# Nanobody mutations against ribosomal protein L17

The target was 50S ribosomal protein L17 from Bacteria candidate phyla: MSQRPKAPTFGRIKKRRESMVRNLVLSVILYEKVTTTITKAKAALPMLERLTHRAKTGDLAAKHYLMQRLFNNELLVKKLIKEIAPRYAKKTGGYLRVIKLKPRVGDNAALARIEYV

The starting nanobody, numbered sequentially like the target, was: QVQLVESGGGLVQPGGSLRLSCAASGFTVSDYHLAWFRQAPGKEREGVSWLIGANGFTTYVDSVKDRFTISRHNANNTVYLQMNMLKPEDTAIYYCAAVGLSSLNFRRDGFDYWGQGTQVTVSS

Co-folded model of the target and the binder:
């Protein structure tokens, strides 16, 4: 949900957060299991669920939608359509889960693992 | 010293087959995204085949799908491209390329390591 008005000159925090979520989404498609902060994992989960659901049809319209949402990364779009989505042909949701992990020693960050089920 | 060395190119008739090899040294092929690119005379280098991720997901440009197969053999640290049903339009210098697993960019400018290339010529 990036429907906020365009920020003034100091809107870099919103653009940086969107870039972090974008990279996390691509990484989860590539590696299928990623450790990150709980905040980033929760932000990425709805997008990953929606993209995976849309990928199940596998038609040209789905490919165009996924290319737009996945920033023209055609290789990862192909992976989602051809490898990941077919595993979930009989499900209508719940393709991923977020698992809370113990905080890392040193920085005390709230960590989570987001992964395909 | 990271190095990629291609071999196996040559002259072949249309419909023939070649297997290209890319011997890697200075790194382990399983720790990298791997790809084959090709460059025809007067054209830009283009991606042909990719082996990406720790699971080794493979994909191809449409023009070589079902004719080319990328693989890696971890024991000899080598990447292969099996090319079947070769056509004159497959004539090019073929390059092996690698980039670390943290990369999400699989275009030409996303790869850090390149071999010298091996010539493949398909002519009647």
């Amino acid at each position: 949900m990036s429907q906020r008005p365009k920020a003034p000159t100091f809107g870099r925090i919103k653009k940086r957060r969107e870039s972090m979520v974008r990279n996390l989404v691509l990484s989860v498609i590539l590696y299928e299991k990623v450790t990150t902060t709980i905040t980033k994992a929760k932000a990425a989960l709805p997008m990953l669920e929606r993209l995976t659901h849309r990928a199940k049809t596998g038609d040209l319209a789905a490919k165009h939608y996924l290319m737009q949402r996945l920033f023209n990364n055609e290789l990862l779009v192909k992976k989602l359509i051809k490898e990941i989505a077919p595993r979930y042909a009989k499900k209508t949701g719940g393709y991923l889960r977020v698992i809370k992990l113990k905080p890392r020693v040193g920085d005390n960050a709230a960590l989570a693992r987001i992964e395909y089920v | 010293q990271v190095q990629l060395v291609e071999s196996g190119g040559g002259l072949v008739q249309p419909g023939g087959s070649l297997r290209l090899s890319c011997a890697a040294s200075g790194f382990t092929v399983s720790d990298y995204h791997l790809a084959w690119f090709r460059q025809a005379p007067g054209k830009e280098r283009e991606g042909v085949s990719w082996l990406i991720g720790a699971n080794g997901f493979t994909t191809y440009v449409d023009s070589v799908k079902d004719r080319f197969t990328i693989s890696r053999h971890n024991a000899n640290n080598t990447v292969y491209l099996q090319m079947n049903m070769l056509k004159p339009e497959d004539t090019a210098i073929y390059y092996c390329a690698a980039v670390g697993l943290s990369s999400l960019n699989f275009r030409r400018d996303g790869f850090d390591y390149w071999g010298q290339g091996t010539q493949v010529t398909v002519s009647s």

Everything said here about binding comes from computed structures and outcomes, not from measurements.

## CDR3 and CDR2 against the target's helices

Step 1 made F106M in the starting design, which served as the first reference. This CDR3 phenylalanine had packed against target L75 and L76. Predicted binding was far weaker. The variant could not be placed reliably on the target, which suggested that flexible methionine was a poor substitute for a rigid ring on this leucine pair.

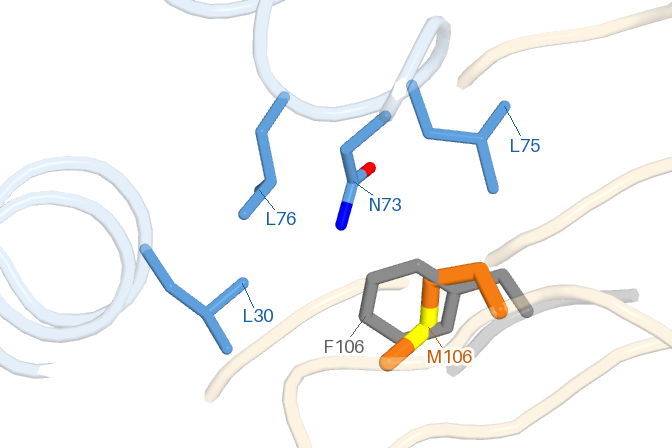
F106M near target L30, N73, L75 and L76, with the old side chain in gray, the new one in orange and target residues in blue. Dashes in these pictures mark polar contacts in a single prediction; the text follows the consensus of the predictions, so the two can differ.

Step 2, F57N, replaced a CDR2 ring that lay against target K78, K79 and E83. The mutation was predicted to impair binding severely, and again no dependable pose emerged. Although charged at their tips, these target residues have hydrocarbon stems, which a small, polar asparagine probably could not cover.

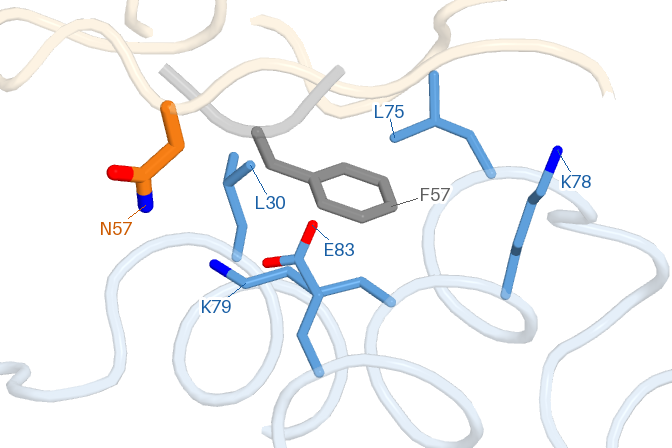
F57N with target L30, L75, K78, K79 and E83.

Step 3 introduced I52W in CDR2, where isoleucine touched target L30 and L75. It underperformed in silico. Tryptophan kept only L30, while binder H33 lost L30 and binder T59 lost L75. Binder H33 and A54 now met target Y31, and binder N55 hydrogen-bonded to the backbone of target L30. The large ring may have been awkward to accommodate between the leucines.

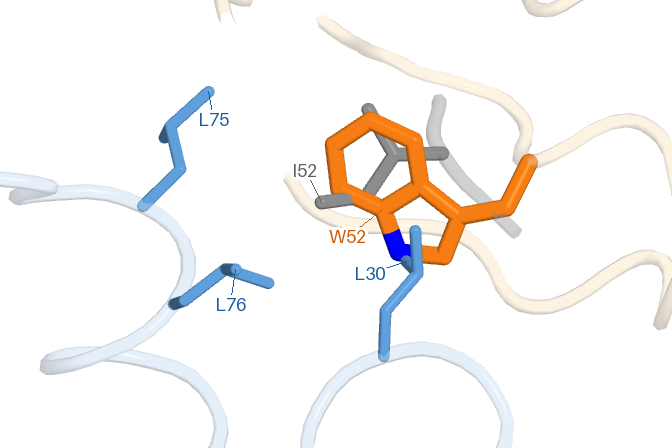
I52W beside target L30, L75 and L76.

## The rim and the patch around target L30

Step 4 was R107T, at a CDR3 arginine that only grazed target N72. Predicted affinity was essentially unchanged, and the reference stayed. Threonine made no lasting contact, so the long, charged side chain had apparently contributed little.

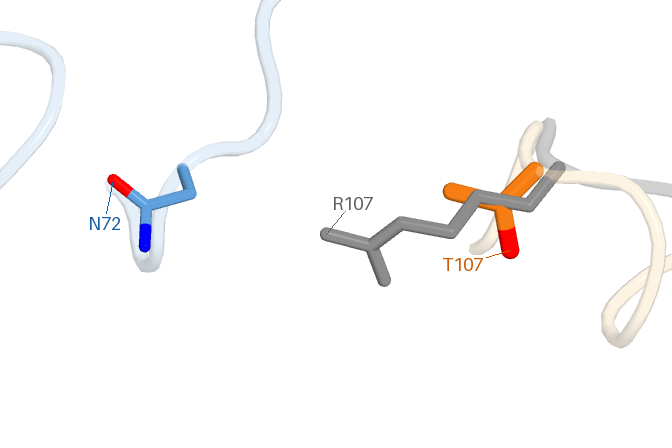
R107T near target N72.

In step 5, N55G removed a CDR2 side chain that brushed target E32. The variant performed about as well as the reference in silico and was not kept. Glycine had no stable partner on the target, and in this design there seemed to be little contact to lose.

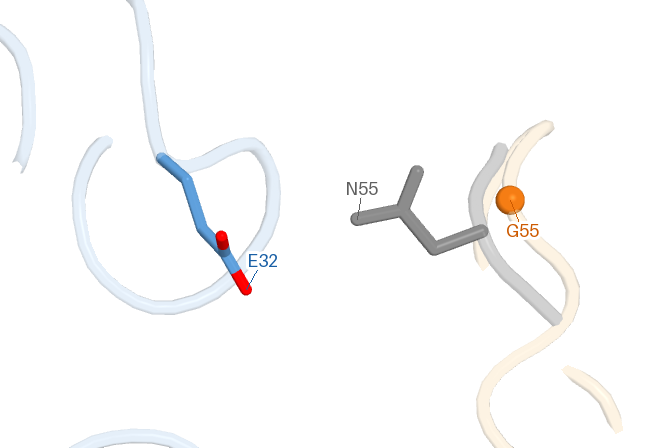
N55G near target E32.

Step 6 combined I52L/S103E. Binder I52 sat on target L30 and L75, while S103 in CDR3 made only marginal contact with L30. Predicted affinity was higher, and the double mutant became the reference. Leucine packed on L30 alone, and glutamate found no consistent partner. Binder N55 gained a hydrogen bond to the L30 backbone, and binder H33 left L30. Much the same shifts had accompanied I52W, so they did not explain the gain by themselves. Neither mutation was tested alone, and the credit could not be divided.

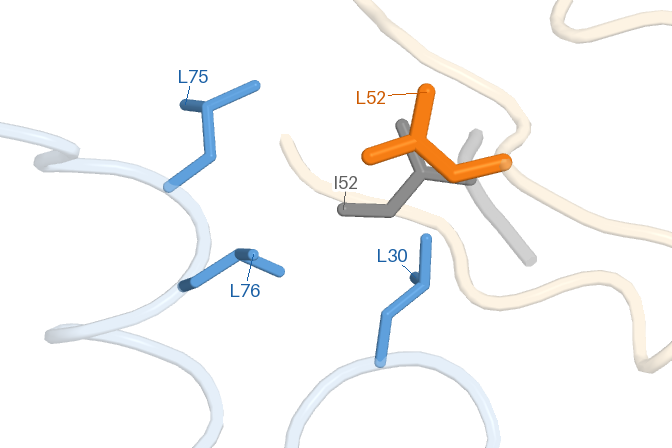
The I52L mutation with target L30, L75 and L76.

## Side chains facing the leucines and the charged helix

Step 7 paired W50V/L104I. Binder W50 in CDR2 rested on target L75. Binder L104 in CDR3 packed against target N23 and L26 and formed a backbone hydrogen bond with N73. Predicted binding was much weaker, with no trustworthy pose. Valine may have left a gap over L75, or isoleucine, which branches next to the backbone, may have distorted CDR3. Either mutation or both could have been responsible.

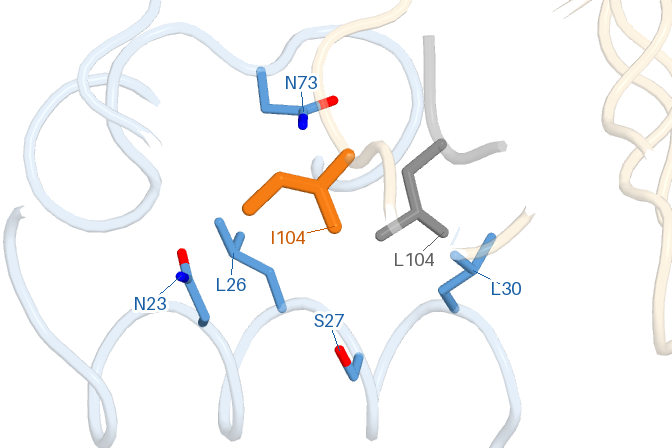
The L104I mutation with target N23, L26, S27, L30 and N73.

Step 8 tried F106V, at the binder ring covering target L75 and L76. The variant underperformed badly in silico and yielded no convincing complex. Valine is hydrophobic but was probably too short to span the leucines. Together with the methionine result, this suggested that shape mattered here as well as hydrophobicity.

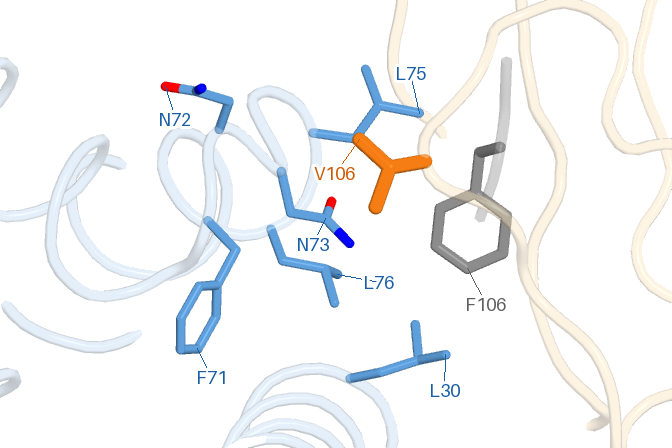
F106V laid onto the earlier design's pose, with target L30, F71, N72, N73, L75 and L76.

Step 9 made F57I, where the reference's phenylalanine packed on target K79 and E83. Predicted affinity was lower. Isoleucine contacted target L30 instead, and binder N55 lost its hydrogen bond to that residue's backbone. A compact, branched side chain seemed to lack the reach and flat face needed to lie across K79 and E83.

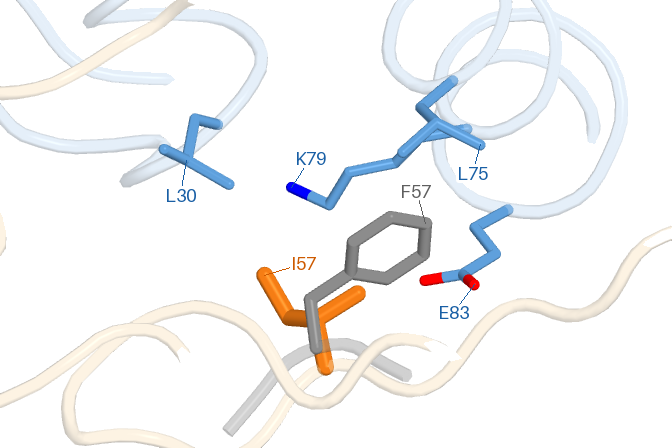
F57I among target L30, L75, K79 and E83.

Step 10 changed two CDR3 residues, L104F/F106L. The leucine had touched target N23 and L26, with a backbone hydrogen bond to N73, and the phenylalanine had covered L75 and L76. Predicted binding stayed about level, so the reference was retained. Binder F104 kept the N73 bond and packed on L26, S27 and L76, while binder L106 held only L75. Binder N55 gained packing on target Y31, and binder L101 lost its backbone hydrogen bond to Y31.

The new ring at 104 may have compensated for the smaller residue at 106 by taking over L76. A ring at 106 was therefore not indispensable, at least with this neighbor.

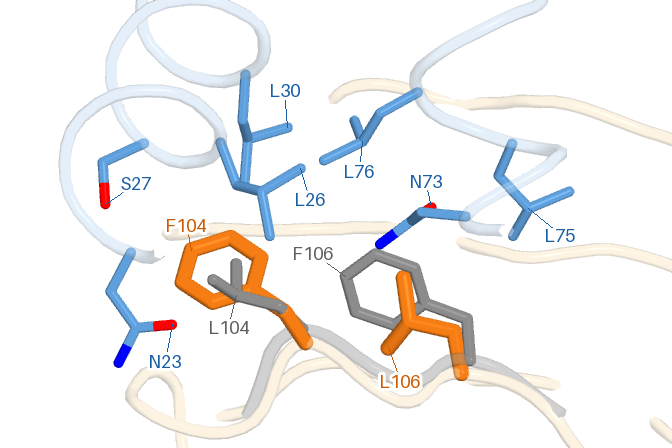
L104F/F106L with the old binder laid onto the new pose, showing target N23, L26, S27, L30, N73, L75 and L76.

Step 11, F57Y, added a hydroxyl to the binder ring lying on target K79 and E83. It was predicted to improve binding and was carried into the reference. Tyrosine preserved that packing, also reached target L30, and hydrogen-bonded to E83. Binder N55 now packed on target Y31, while binder L101 lost its backbone bond to Y31. The like charges of binder K65 and target K82 were also no longer close.

Tyrosine plausibly suited this site because it offered both a flat surface for the hydrocarbon stems and a hydrogen-bond donor for the glutamate. Neither asparagine nor isoleucine offered that combination.

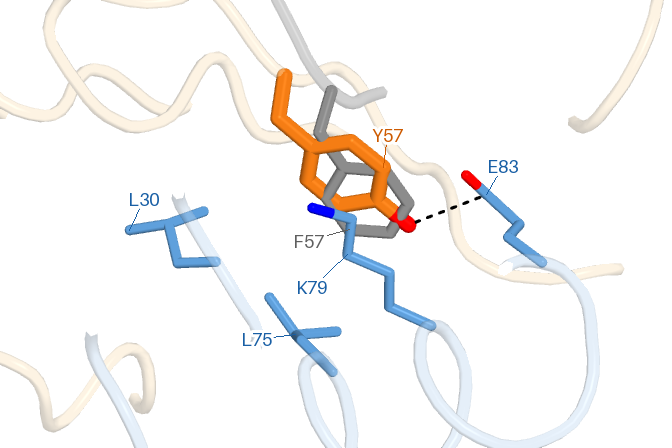
F57Y with target L30, L75, K79 and E83.

## The loops around target Y31 and the N-terminus

Step 12 placed G53P in CDR2, at a glycine that scarcely touched target Y31. Predicted affinity fell sharply. Proline made no persistent contact, and the nanobody shifted on the target. Binder A54 gained packing on Y31, but binder N55 lost both Y31 and its bond to the backbone of target L30, and binder Y57 lost L30. Glycine can adopt backbone angles that proline cannot, so it may have been shaping the loop for its neighbors.

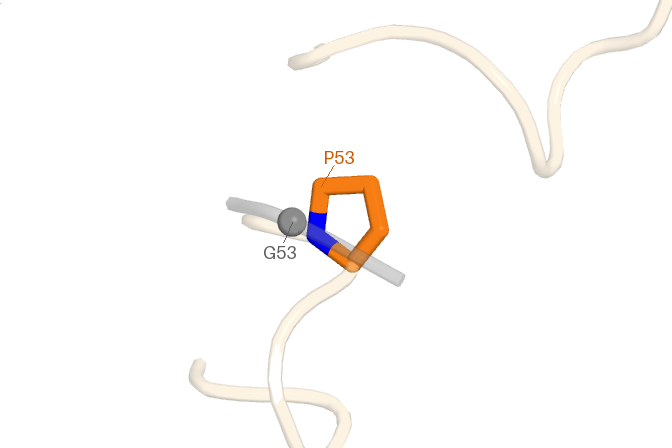
G53P with the old binder laid onto the new pose and no target residue close enough to be drawn.

Step 13 was L104Y, replacing the CDR3 leucine that packed on target N23 and L26 and bonded through the backbone to N73. This variant outperformed the reference in silico and replaced it. The pose shifted, and tyrosine packed on L26, S27 and L76 while keeping the N73 bond. Binder A54 gained a backbone hydrogen bond to target Y31.

The larger ring apparently bridged two helical stretches of the target. Phenylalanine had reached the same residues in step 10, but alongside F106L and before F57Y, so the comparison did not establish a role for the hydroxyl.

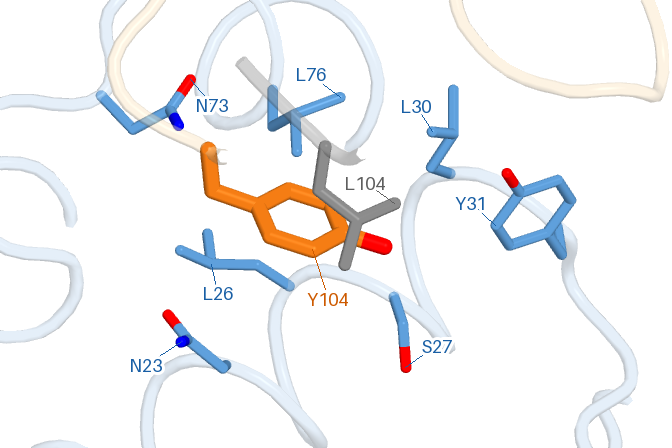
L104Y with target N23, L26, S27, L30, Y31, N73 and L76.

Step 14 made Y113S at a CDR3 position with no regular target contact. Predicted affinity hardly moved, and the mutation was not adopted. Serine likewise stayed clear of the target, although binder F106 picked up packing on target N73. The ring at 113 appeared to add little to the interface.

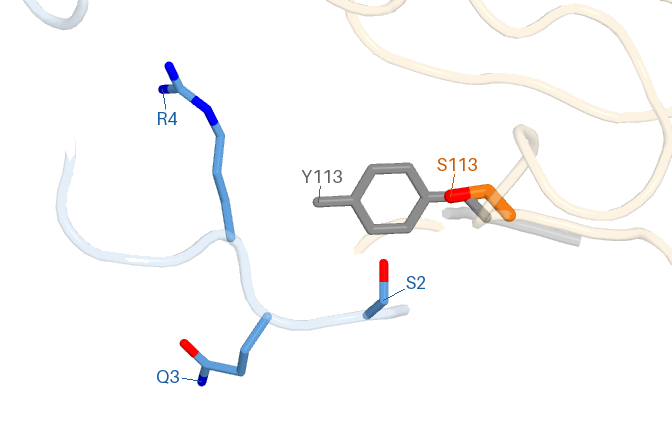
Y113S near target S2, Q3 and R4.

Step 15 introduced N55M. In this reference, the binder asparagine hydrogen-bonded to the backbone of target L30 and packed on Y31. Predicted binding was weaker. Methionine held neither contact. Also lost were the backbone bond from binder A54 to Y31, a hydrogen bond from binder T59 to target K78, and the packing of binder Y104 on target L76.

Methionine lacks the amide that probably tied this loop to the target backbone. Glycine had been tolerated in step 5, before that bond formed, so the value of N55 seemed to depend on the surrounding design.

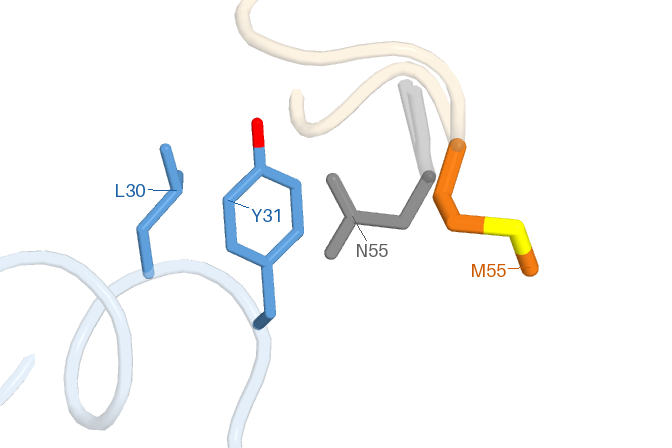
N55M beside target L30 and Y31.

Step 16, Y57I, exchanged the binder tyrosine that packed on target L30, K79 and E83 and hydrogen-bonded to E83. It was predicted to impair binding greatly. The nanobody moved, and isoleucine settled on L30 and Y31, leaving K79 and E83. The hydrogen bonds of binder A54, N55 and T59 to the target all disappeared, and a new salt bridge between binder D62 and target K78 did not make up for the losses. As in step 9, isoleucine seemed unable to take over the ring's role.

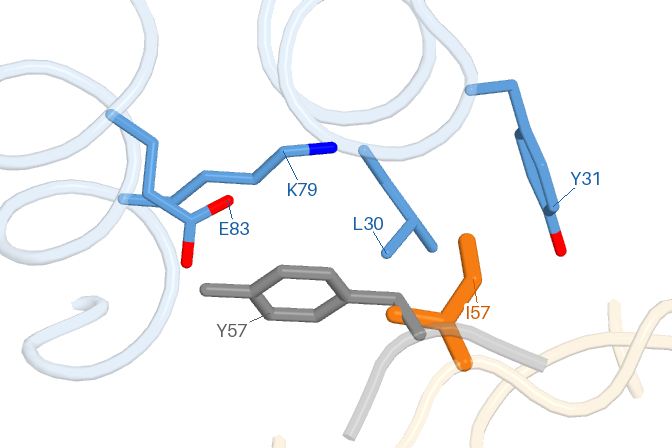
Y57I with target L30, Y31, K79 and E83.

Step 17 tested D112L, at a CDR3 aspartate in glancing contact with target R4. Predicted binding was about the same, and the reference stood. Leucine formed no steady contact. Despite their opposite charges, the aspartate and this loop arginine had apparently gained little from each other.

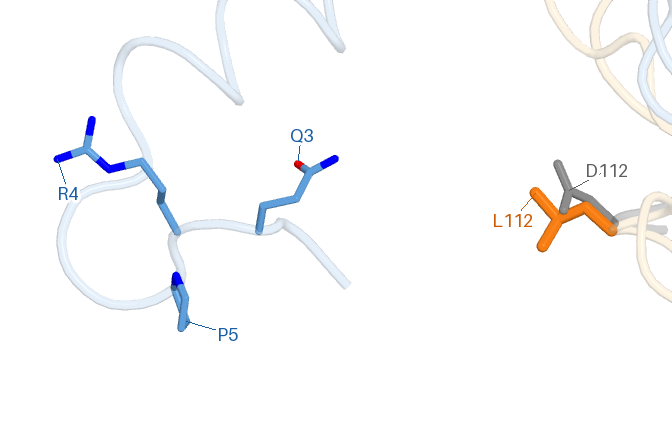
D112L near target Q3, R4 and P5.

## The interface that the predictions favored

The best design came from step 13 and carried I52L/F57Y/S103E/L104Y. Its predicted binding was far stronger than that of the starting nanobody, and its interface was modelled with confidence.

Its sequence was: QVQLVESGGGLVQPGGSLRLSCAASGFTVSDYHLAWFRQAPGKEREGVSWLLGANGYTTYVDSVKDRFTISRHNANNTVYLQMNMLKPEDTAIYYCAAVGLSEYNFRRDGFDYWGQGTQVTVSS

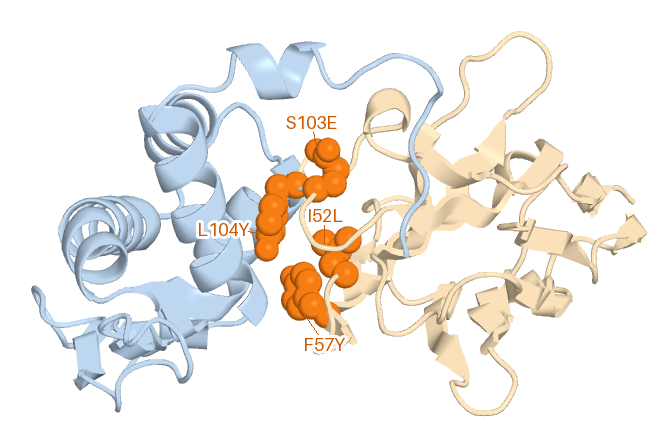
The whole final complex, with the target in pale blue, the binder in pale orange and side chains that differ from the start as orange spheres.

The predictions favored broad hydrophobic coverage of the target's helical leucines. Binder W50 and T59 lay on L75, L52 on L30, and F106 on L75 and L76. Tyrosine was preferred to leucine at binder position 104, where it spanned target L26, S27 and L76 and kept the backbone bond to N73. At position 57, tyrosine was the best residue tried, with its ring against target L30, K79 and E83 and its hydroxyl available to E83.

Hydrogen bonds bordered this core: binder N55 to the backbone of target L30, the A54 backbone to Y31, and T59 and the Y60 backbone to K78. The predictions favored keeping asparagine at 55 once it was engaged, with glycine at 53 to shape the loop. Binder positions 107, 112 and 113 tolerated the changes tried but gained nothing from them.

The substitutions to avoid, on these predictions, were asparagine or isoleucine at 57, methionine or valine at 106, tryptophan at 52, proline at 53, methionine at 55, and the W50V/L104I pair. Leucine at 106 was tolerated in its only test, with an aromatic neighbor at 104 covering target L76.